The target was a DUF3892 domain-containing protein from Pseudomonadota: MAHPDFYVSAVKYNSDSSHIAKLRVHVVDQITGRFKSDTYRDLTRPEVIEMIEGKKTFITIVKKTDGGWGRGANLEITSVKTDYLKTVRDESTKDNLENLPTF

The starting binder was a nanobody (VHH): DVQLQESGGGLVQAGGSLRLSCAASGSTRWILVRGWWRQAPGKEREFVARIDILGDTDLADSVKGRFTISIDSAENTLALQMNRLKPEDTAVYYCFAYDRGSYWGQGTQVTVSS

The site centred on a hydrophobic patch formed by target Phe6, Val25 and Val27. Around it lay charged target residues, including helical Glu50 and loop residues Lys36 and Lys56. All three of the nanobody's binding loops, CDR1 to CDR3, touched the target. Numbering is sequential along each chain and follows no antibody scheme.

Every verdict on binding is a prediction drawn from a modelled interface; neither structures nor outcomes were measured. Each mutant was built from, and compared with, the best design so far, called the incumbent.

## Mutant 1

Leu32Asn + Leu54Glu changed two binder leucines. In CDR1, Leu32 had touched target Phe6, Val27 and Gln30. In CDR2, Leu54 had rested against target Phe6, Val25, His26, Val27 and Arg41, with a backbone hydrogen bond to the last. The modelled interface deteriorated sharply, and no reliable binding arrangement emerged. Burying polar groups against a hydrophobic patch probably cost them their water without supplying new partners.

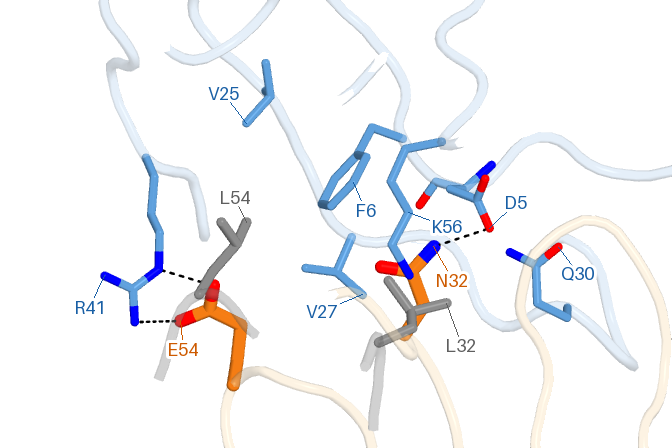
Leu32Asn + Leu54Glu near target Phe6 and Val27, with old side chains in gray, new ones in orange and target residues in blue. Each close-up shows one of several predicted models, with close polar atoms joined by dashes; the text follows the consensus of the predictions, so the two can differ.

## Mutant 2

Arg29Leu + Leu54Phe replaced the CDR1 arginine that formed a salt bridge with target Glu50 and enlarged the leucine on the hydrophobic patch. The pair was expected to hurt. The binder could not be placed confidently; losing the salt bridge was a plausible cause, though neither replacement was tested alone.

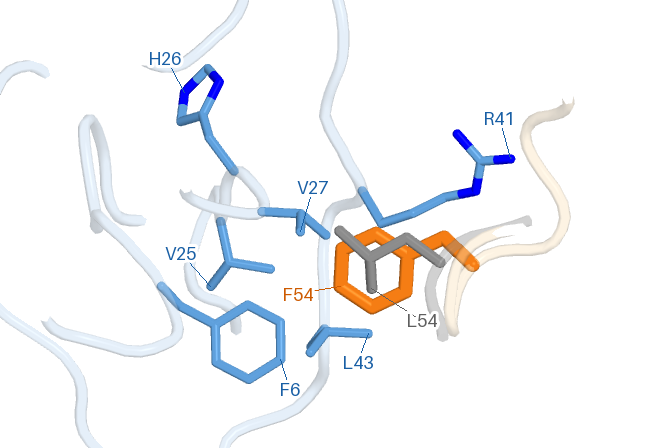
Leu54Phe among target Phe6, Val25, Val27 and Arg41.

## Mutant 3

Asp52Glu + Leu54Tyr + Arg100Tyr altered the same leucine, an aspartate beside target Val27, and a CDR3 arginine against target Lys55. The modelled interface became far worse, leaving no dependable contacts to inspect. A longer acid or a tyrosine hydroxyl may have been hard to accommodate on the nonpolar patch.

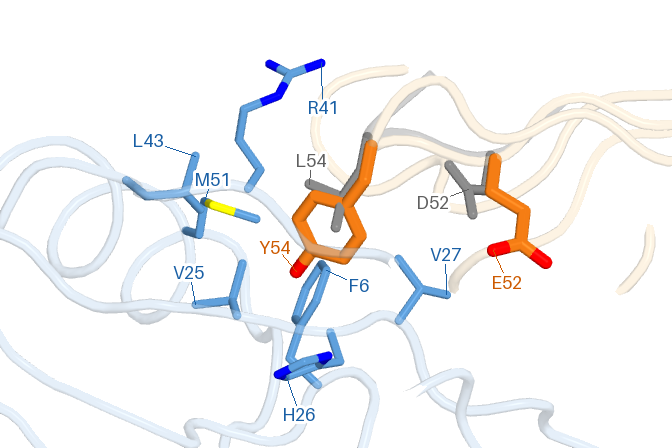
Leu54Tyr + Asp52Glu, overlaid on the incumbent's pose, near target Phe6, Val27 and Arg41.

## Mutant 4

In Trp30Phe + Asp52Leu, the outgoing CDR1 tryptophan had touched target Glu50, Met51, Gly54 and Lys56, with a backbone hydrogen bond to that lysine. The aspartate had touched target Val27. These replacements were expected to hurt badly. The binder's position was uncertain, but the smaller ring may have covered too little of the target helix.

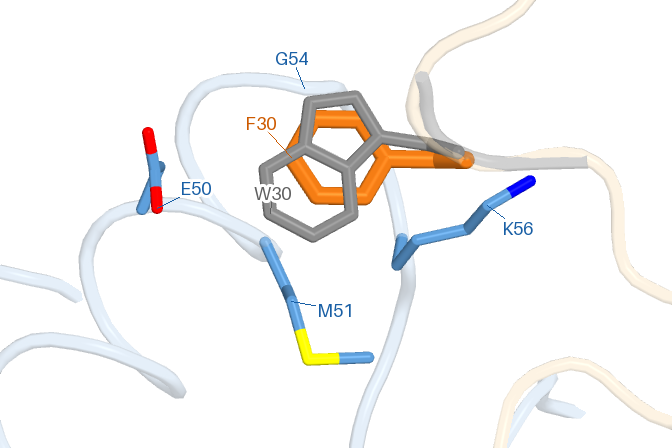
Trp30Phe beside target Glu50, Met51, Gly54 and Lys56.

## Mutant 5

Leu32Ile + Asp52Leu changed two neighbours of target Val27, the first of which also touched target Phe6 and Gln30. A large deterioration of the modelled interface followed, with no trustworthy contacts to explain it. Isoleucine branches closer to the backbone than leucine, so it might have disturbed CDR1 despite their similar chemistry.

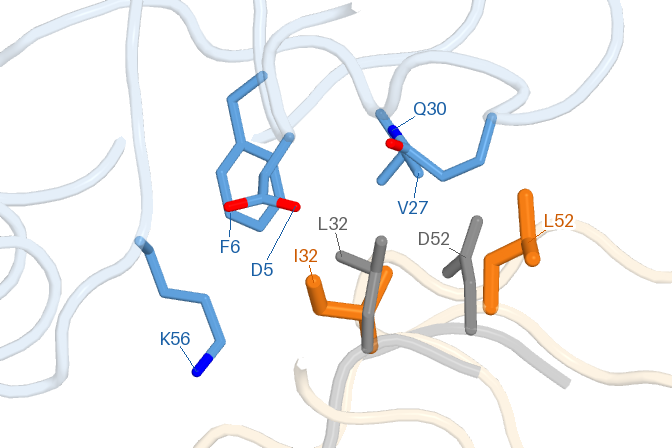
Leu32Ile + Asp52Leu near target Phe6, Val27 and Gln30.

## Mutant 6

Asp52Ala + Tyr98Phe + Arg100Gln replaced residues lying against target Val27, Gln30 and Lys55, respectively. The modelled interface deteriorated greatly. Two charges and a hydroxyl disappeared together, and without a reliable structure the cause remained unclear.

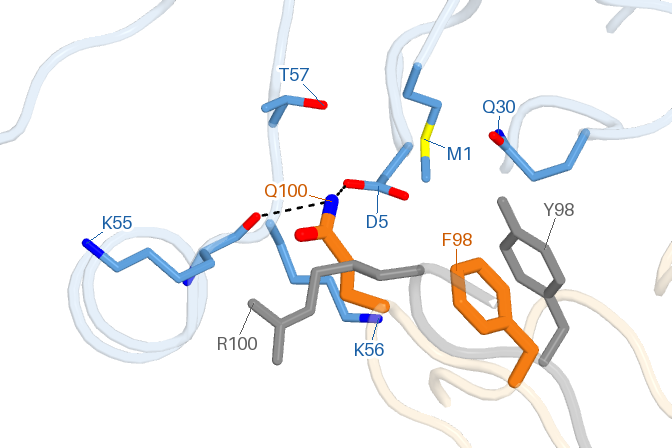
Arg100Gln + Tyr98Phe near target Gln30, Lys55 and Lys56.

## Mutant 7

Asp52Leu + Asp56Trp + Arg100Gln changed the contacts with target Val27 and Lys55, along with binder Asp56 in CDR2, which had formed a salt bridge with target Lys36 and touched target Thr39. The modelled interface improved, and all three replacements entered the new incumbent.

Binder Trp56 spread across target Val27, Asp29, Arg34, Phe35 and Lys36, while binder Leu52 kept the Val27 contact. Binder Gln100 stayed against target Lys55 and hydrogen-bonded to the backbone of target Gly54. Among other shifts, binder Trp30 gained a hydrogen bond to target Glu50, and binder Leu54 lost its backbone bond to target Arg41. Broad aromatic packing plausibly outweighed the lost salt bridge, although the gain belonged to the combination.

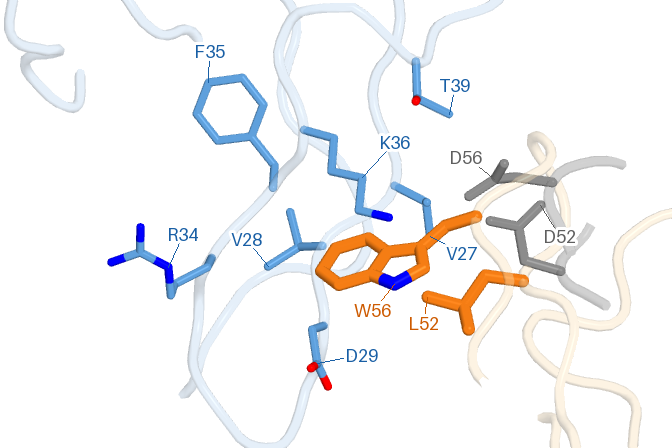
Asp56Trp + Asp52Leu beside target Val27, Asp29, Arg34, Phe35 and Lys36.

## Mutant 8

Leu32His + Ile53Ala replaced a leucine now touching target Asp5, Phe6 and Lys56, and a CDR2 isoleucine against target Phe6 and Val27. The modelled interface held about level, so the incumbent stayed.

Binder His32 touched target Asp5 and Gln30 and hydrogen-bonded to the backbone of target Val28, while binder Ala53 reached only target Phe6. Binder Trp30 lost target Glu50 but gained target Leu43. The new contacts may have roughly repaid those lost.

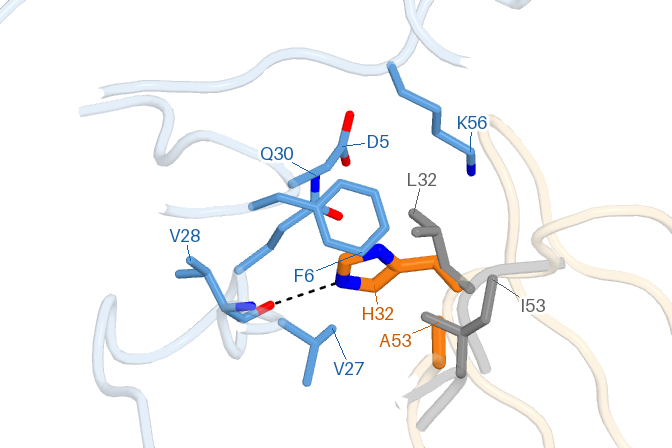
Leu32His + Ile53Ala near target Asp5, Phe6, Val28 and Gln30.

## Mutant 9

Leu54Phe + Trp56Gly + Gln100Lys changed the leucine on the hydrophobic patch, the tryptophan along target Arg34 to Lys36, and the glutamine bonded to target Gly54. Together they were expected to hurt, and none was kept.

Binder Phe54 reached target Tyr40 and Leu43 as well as the patch, but binder Gly56 only grazed target Thr39. Binder Lys100 touched target Lys55 without the former hydrogen bond. Losing the tryptophan's broad surface seemed the likeliest cost.

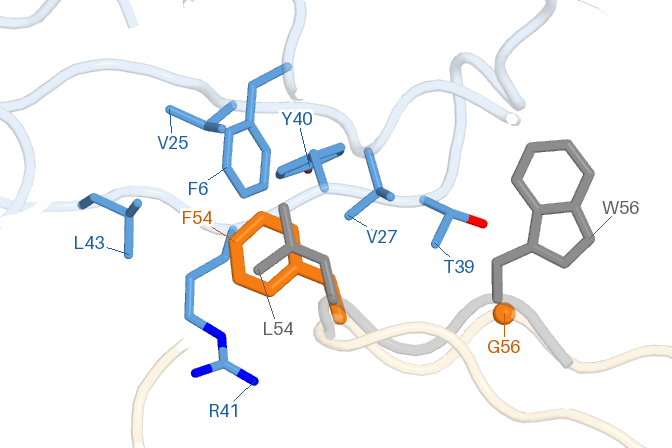
Leu54Phe + Trp56Gly near target Phe6, Thr39, Tyr40 and Leu43.

## Mutant 10

Ile53Val + Leu54Asp + Trp56Arg altered two residues covering target Phe6 and Val27, plus the tryptophan on the neighbouring target loop. The modelled interface deteriorated severely, and the binder had no well-defined position. Aspartate probably suited the hydrophobic patch poorly, and arginine may have been repelled by target Arg34 and Lys36.

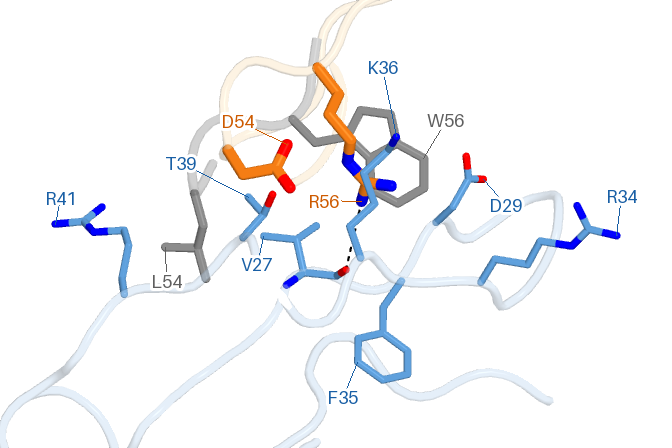
Trp56Arg + Leu54Asp near target Val27, Arg34, Lys36 and Arg41.

## Mutant 11

Leu52Phe + Ile53Pro + Thr57Ala fell entirely within CDR2. The leucine had touched target Val27, the isoleucine target Phe6 and Val27, and the threonine had just brushed target Lys36. This set was expected to hurt a great deal. No dependable structure showed why, though proline restricts the backbone and could have reshaped the loop.

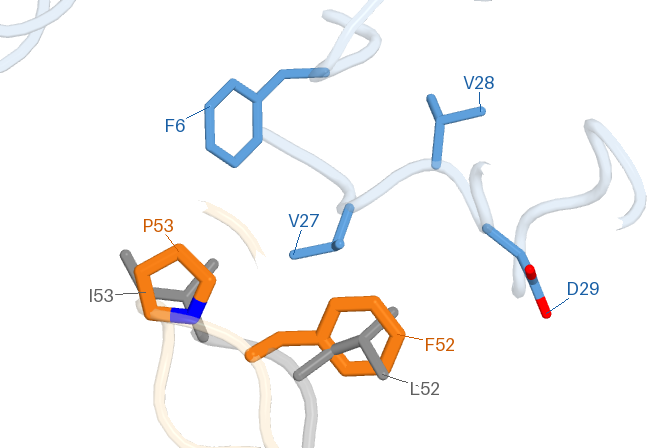
Ile53Pro + Leu52Phe beside target Phe6, Val27 and Asp29.

## Mutant 12

Leu54Ala + Asp99Asn shortened the leucine on the hydrophobic patch and neutralised the CDR3 aspartate paired with target Lys56. The modelled interface fared far worse. New contacts could not be trusted, but reduced packing and a missing salt bridge were both reasonable explanations.

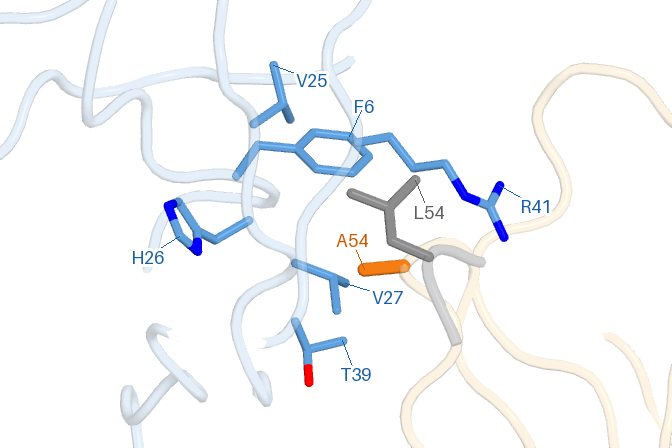
Leu54Ala, overlaid on the incumbent's pose, among target Phe6, Val25, Val27 and Arg41.

## Mutant 13

Arg50Lys + Leu52Trp + Ile53Asp replaced a CDR2 arginine that formed a salt bridge with target Asp29, and two aliphatic residues against target Val27. The combination was expected to hurt heavily, and it yielded no convincing complex. Tryptophan may have crowded the interface, while aspartate would have brought charge close to target Phe6.

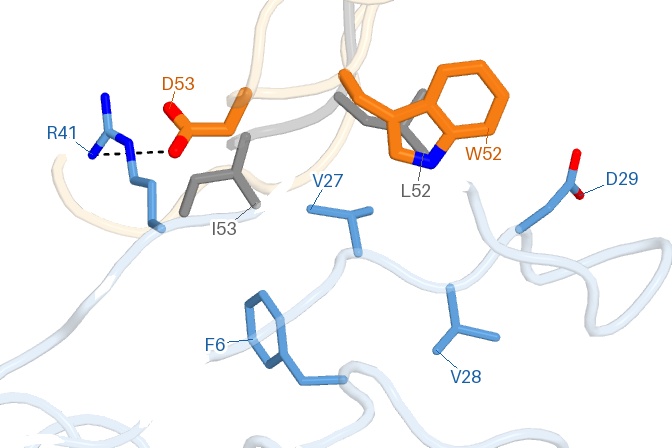
Leu52Trp + Ile53Asp near target Phe6, Val27 and Asp29.

## Mutant 14

Leu32Arg + Leu54Phe + Trp56Asp changed both leucines touching target Phe6, and the tryptophan lying along target Arg34 to Lys36. The modelled interface deteriorated, and its geometry was uncertain. Returning to aspartate presumably gave up the tryptophan's packing, and arginine may have fitted poorly near target Lys56.

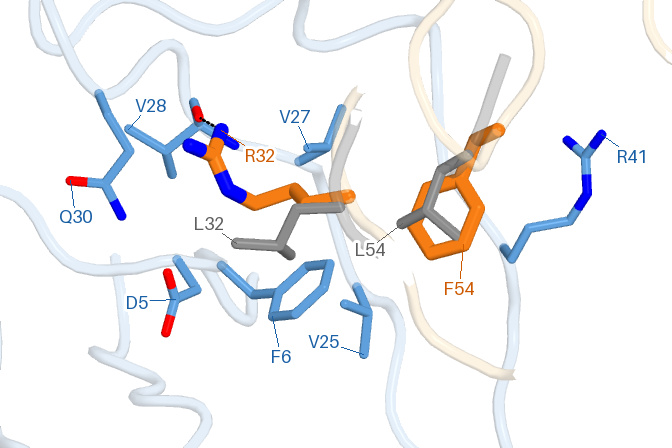
Leu54Phe + Leu32Arg near target Phe6, Val25, Val27 and Gln30.

## Mutant 15

Arg29Glu + Asp99Tyr replaced two salt-bridging residues: the arginine had paired with target Glu47 and Glu50, and the aspartate with target Lys56. A steep decline in the modelled interface followed. Although the binder could not be positioned reliably, an acid facing two glutamates would probably be repelled, and tyrosine offered the lysine no opposite charge.

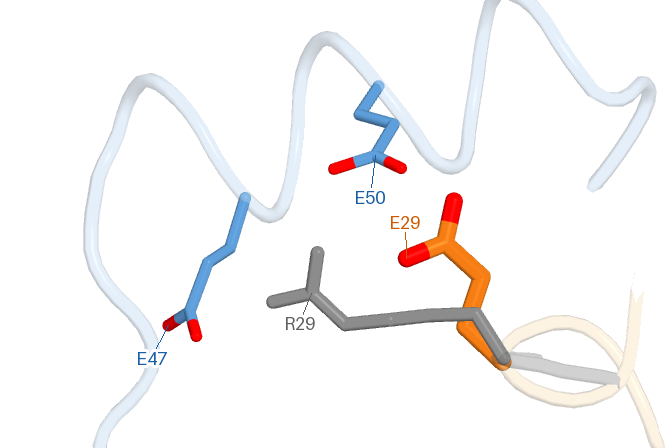
Arg29Glu, overlaid on the incumbent's pose, beside target Glu47 and Glu50.

## Mutant 16

Leu54Gly + Asp99Glu + Gln100Leu changed the binder's contacts with the hydrophobic patch, target Lys56, and target Gly54 and Lys55, respectively. These replacements were expected to hurt severely, and no clear binding arrangement remained. Glycine probably left the patch uncovered and loosened CDR2, though the CDR3 changes could also have contributed.

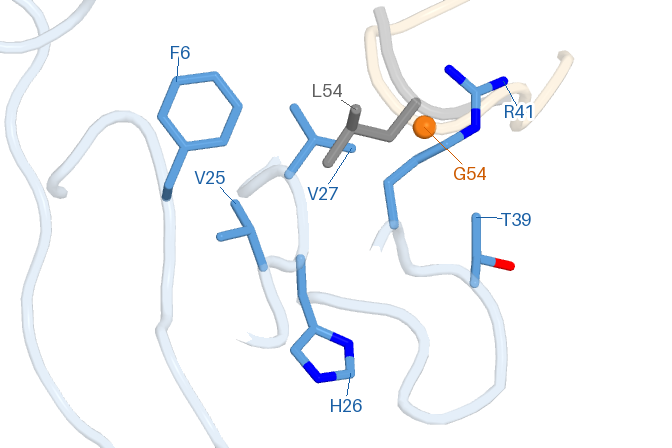
Leu54Gly, overlaid on the incumbent's pose, near target Phe6, Val25, Val27 and Arg41.

## Mutant 17

Leu54Phe + Gln100Ser replaced the leucine against target Phe6, Val25, His26, Val27 and Arg41, and the glutamine beside target Gly54 and Lys55. The modelled interface improved greatly, and this mutant became the incumbent.

Binder Phe54 settled against target Phe6, Val25, Arg41 and Leu43, while binder Ser100 made no consistent contact. The ring plausibly filled the patch better by extending toward target Leu43, although serine's contribution was not isolated. Mutants 2, 9 and 14 had carried the same phenylalanine, but each lacked binder Arg29 or Trp56, which may have masked a benefit.

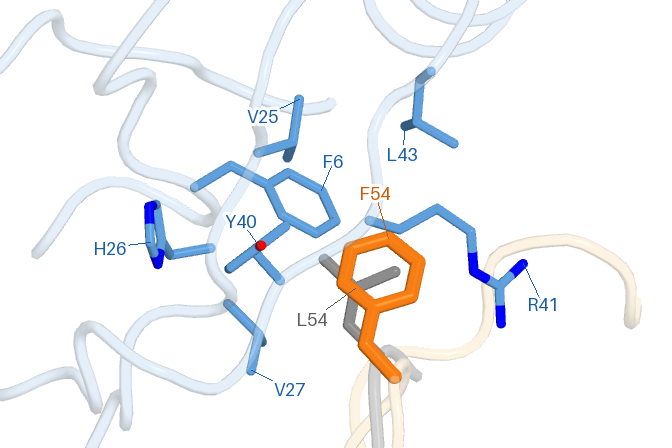
Leu54Phe among target Phe6, Val25, Arg41 and Leu43.

## The resulting design

Mutant 17 was the best overall, differing from the start by Asp52Leu + Leu54Phe + Asp56Trp + Arg100Ser. Its modelled interface was far better than the original, though predicted with only moderate confidence.

Its sequence was: DVQLQESGGGLVQAGGSLRLSCAASGSTRWILVRGWWRQAPGKEREFVARILIFGWTDLADSVKGRFTISIDSAENTLALQMNRLKPEDTAVYYCFAYDSGSYWGQGTQVTVSS

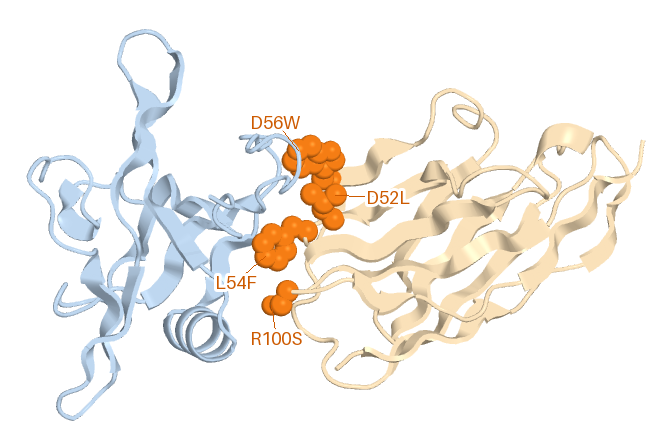
The whole final complex, with the target in pale blue, the binder in pale orange and side chains that differ from the start as orange spheres.

## What the target favored

The predictions favored a hydrophobic CDR2. Binder Leu52 and Ile53 covered target Val27, binder Phe54 occupied the patch around target Phe6, Val25 and Leu43, and binder Trp56 laid a broad ring along target Arg34 to Lys36. In CDR1, they favored keeping Trp30 against the target helix and Leu32 beside target Phe6, although Leu32His + Ile53Ala was tolerated.

Complementary charges surrounded this core: binder Arg29 with target Glu47 and Glu50, binder Arg50 with target Asp29, and binder Asp99 with target Lys56. Binder position 100 needed no lasting contact, and a small polar serine sufficed.

Because replacements always came in groups, the warnings for individual positions remained inferences. The predictions disfavored mutants with an acid, a very small residue or tyrosine at binder position 54, an aromatic at 52 combined with proline or aspartate at 53, or the loss of either interface tryptophan. They favored covering the target's hydrophobic centre with well-fitted nonpolar side chains while preserving those surrounding salt bridges.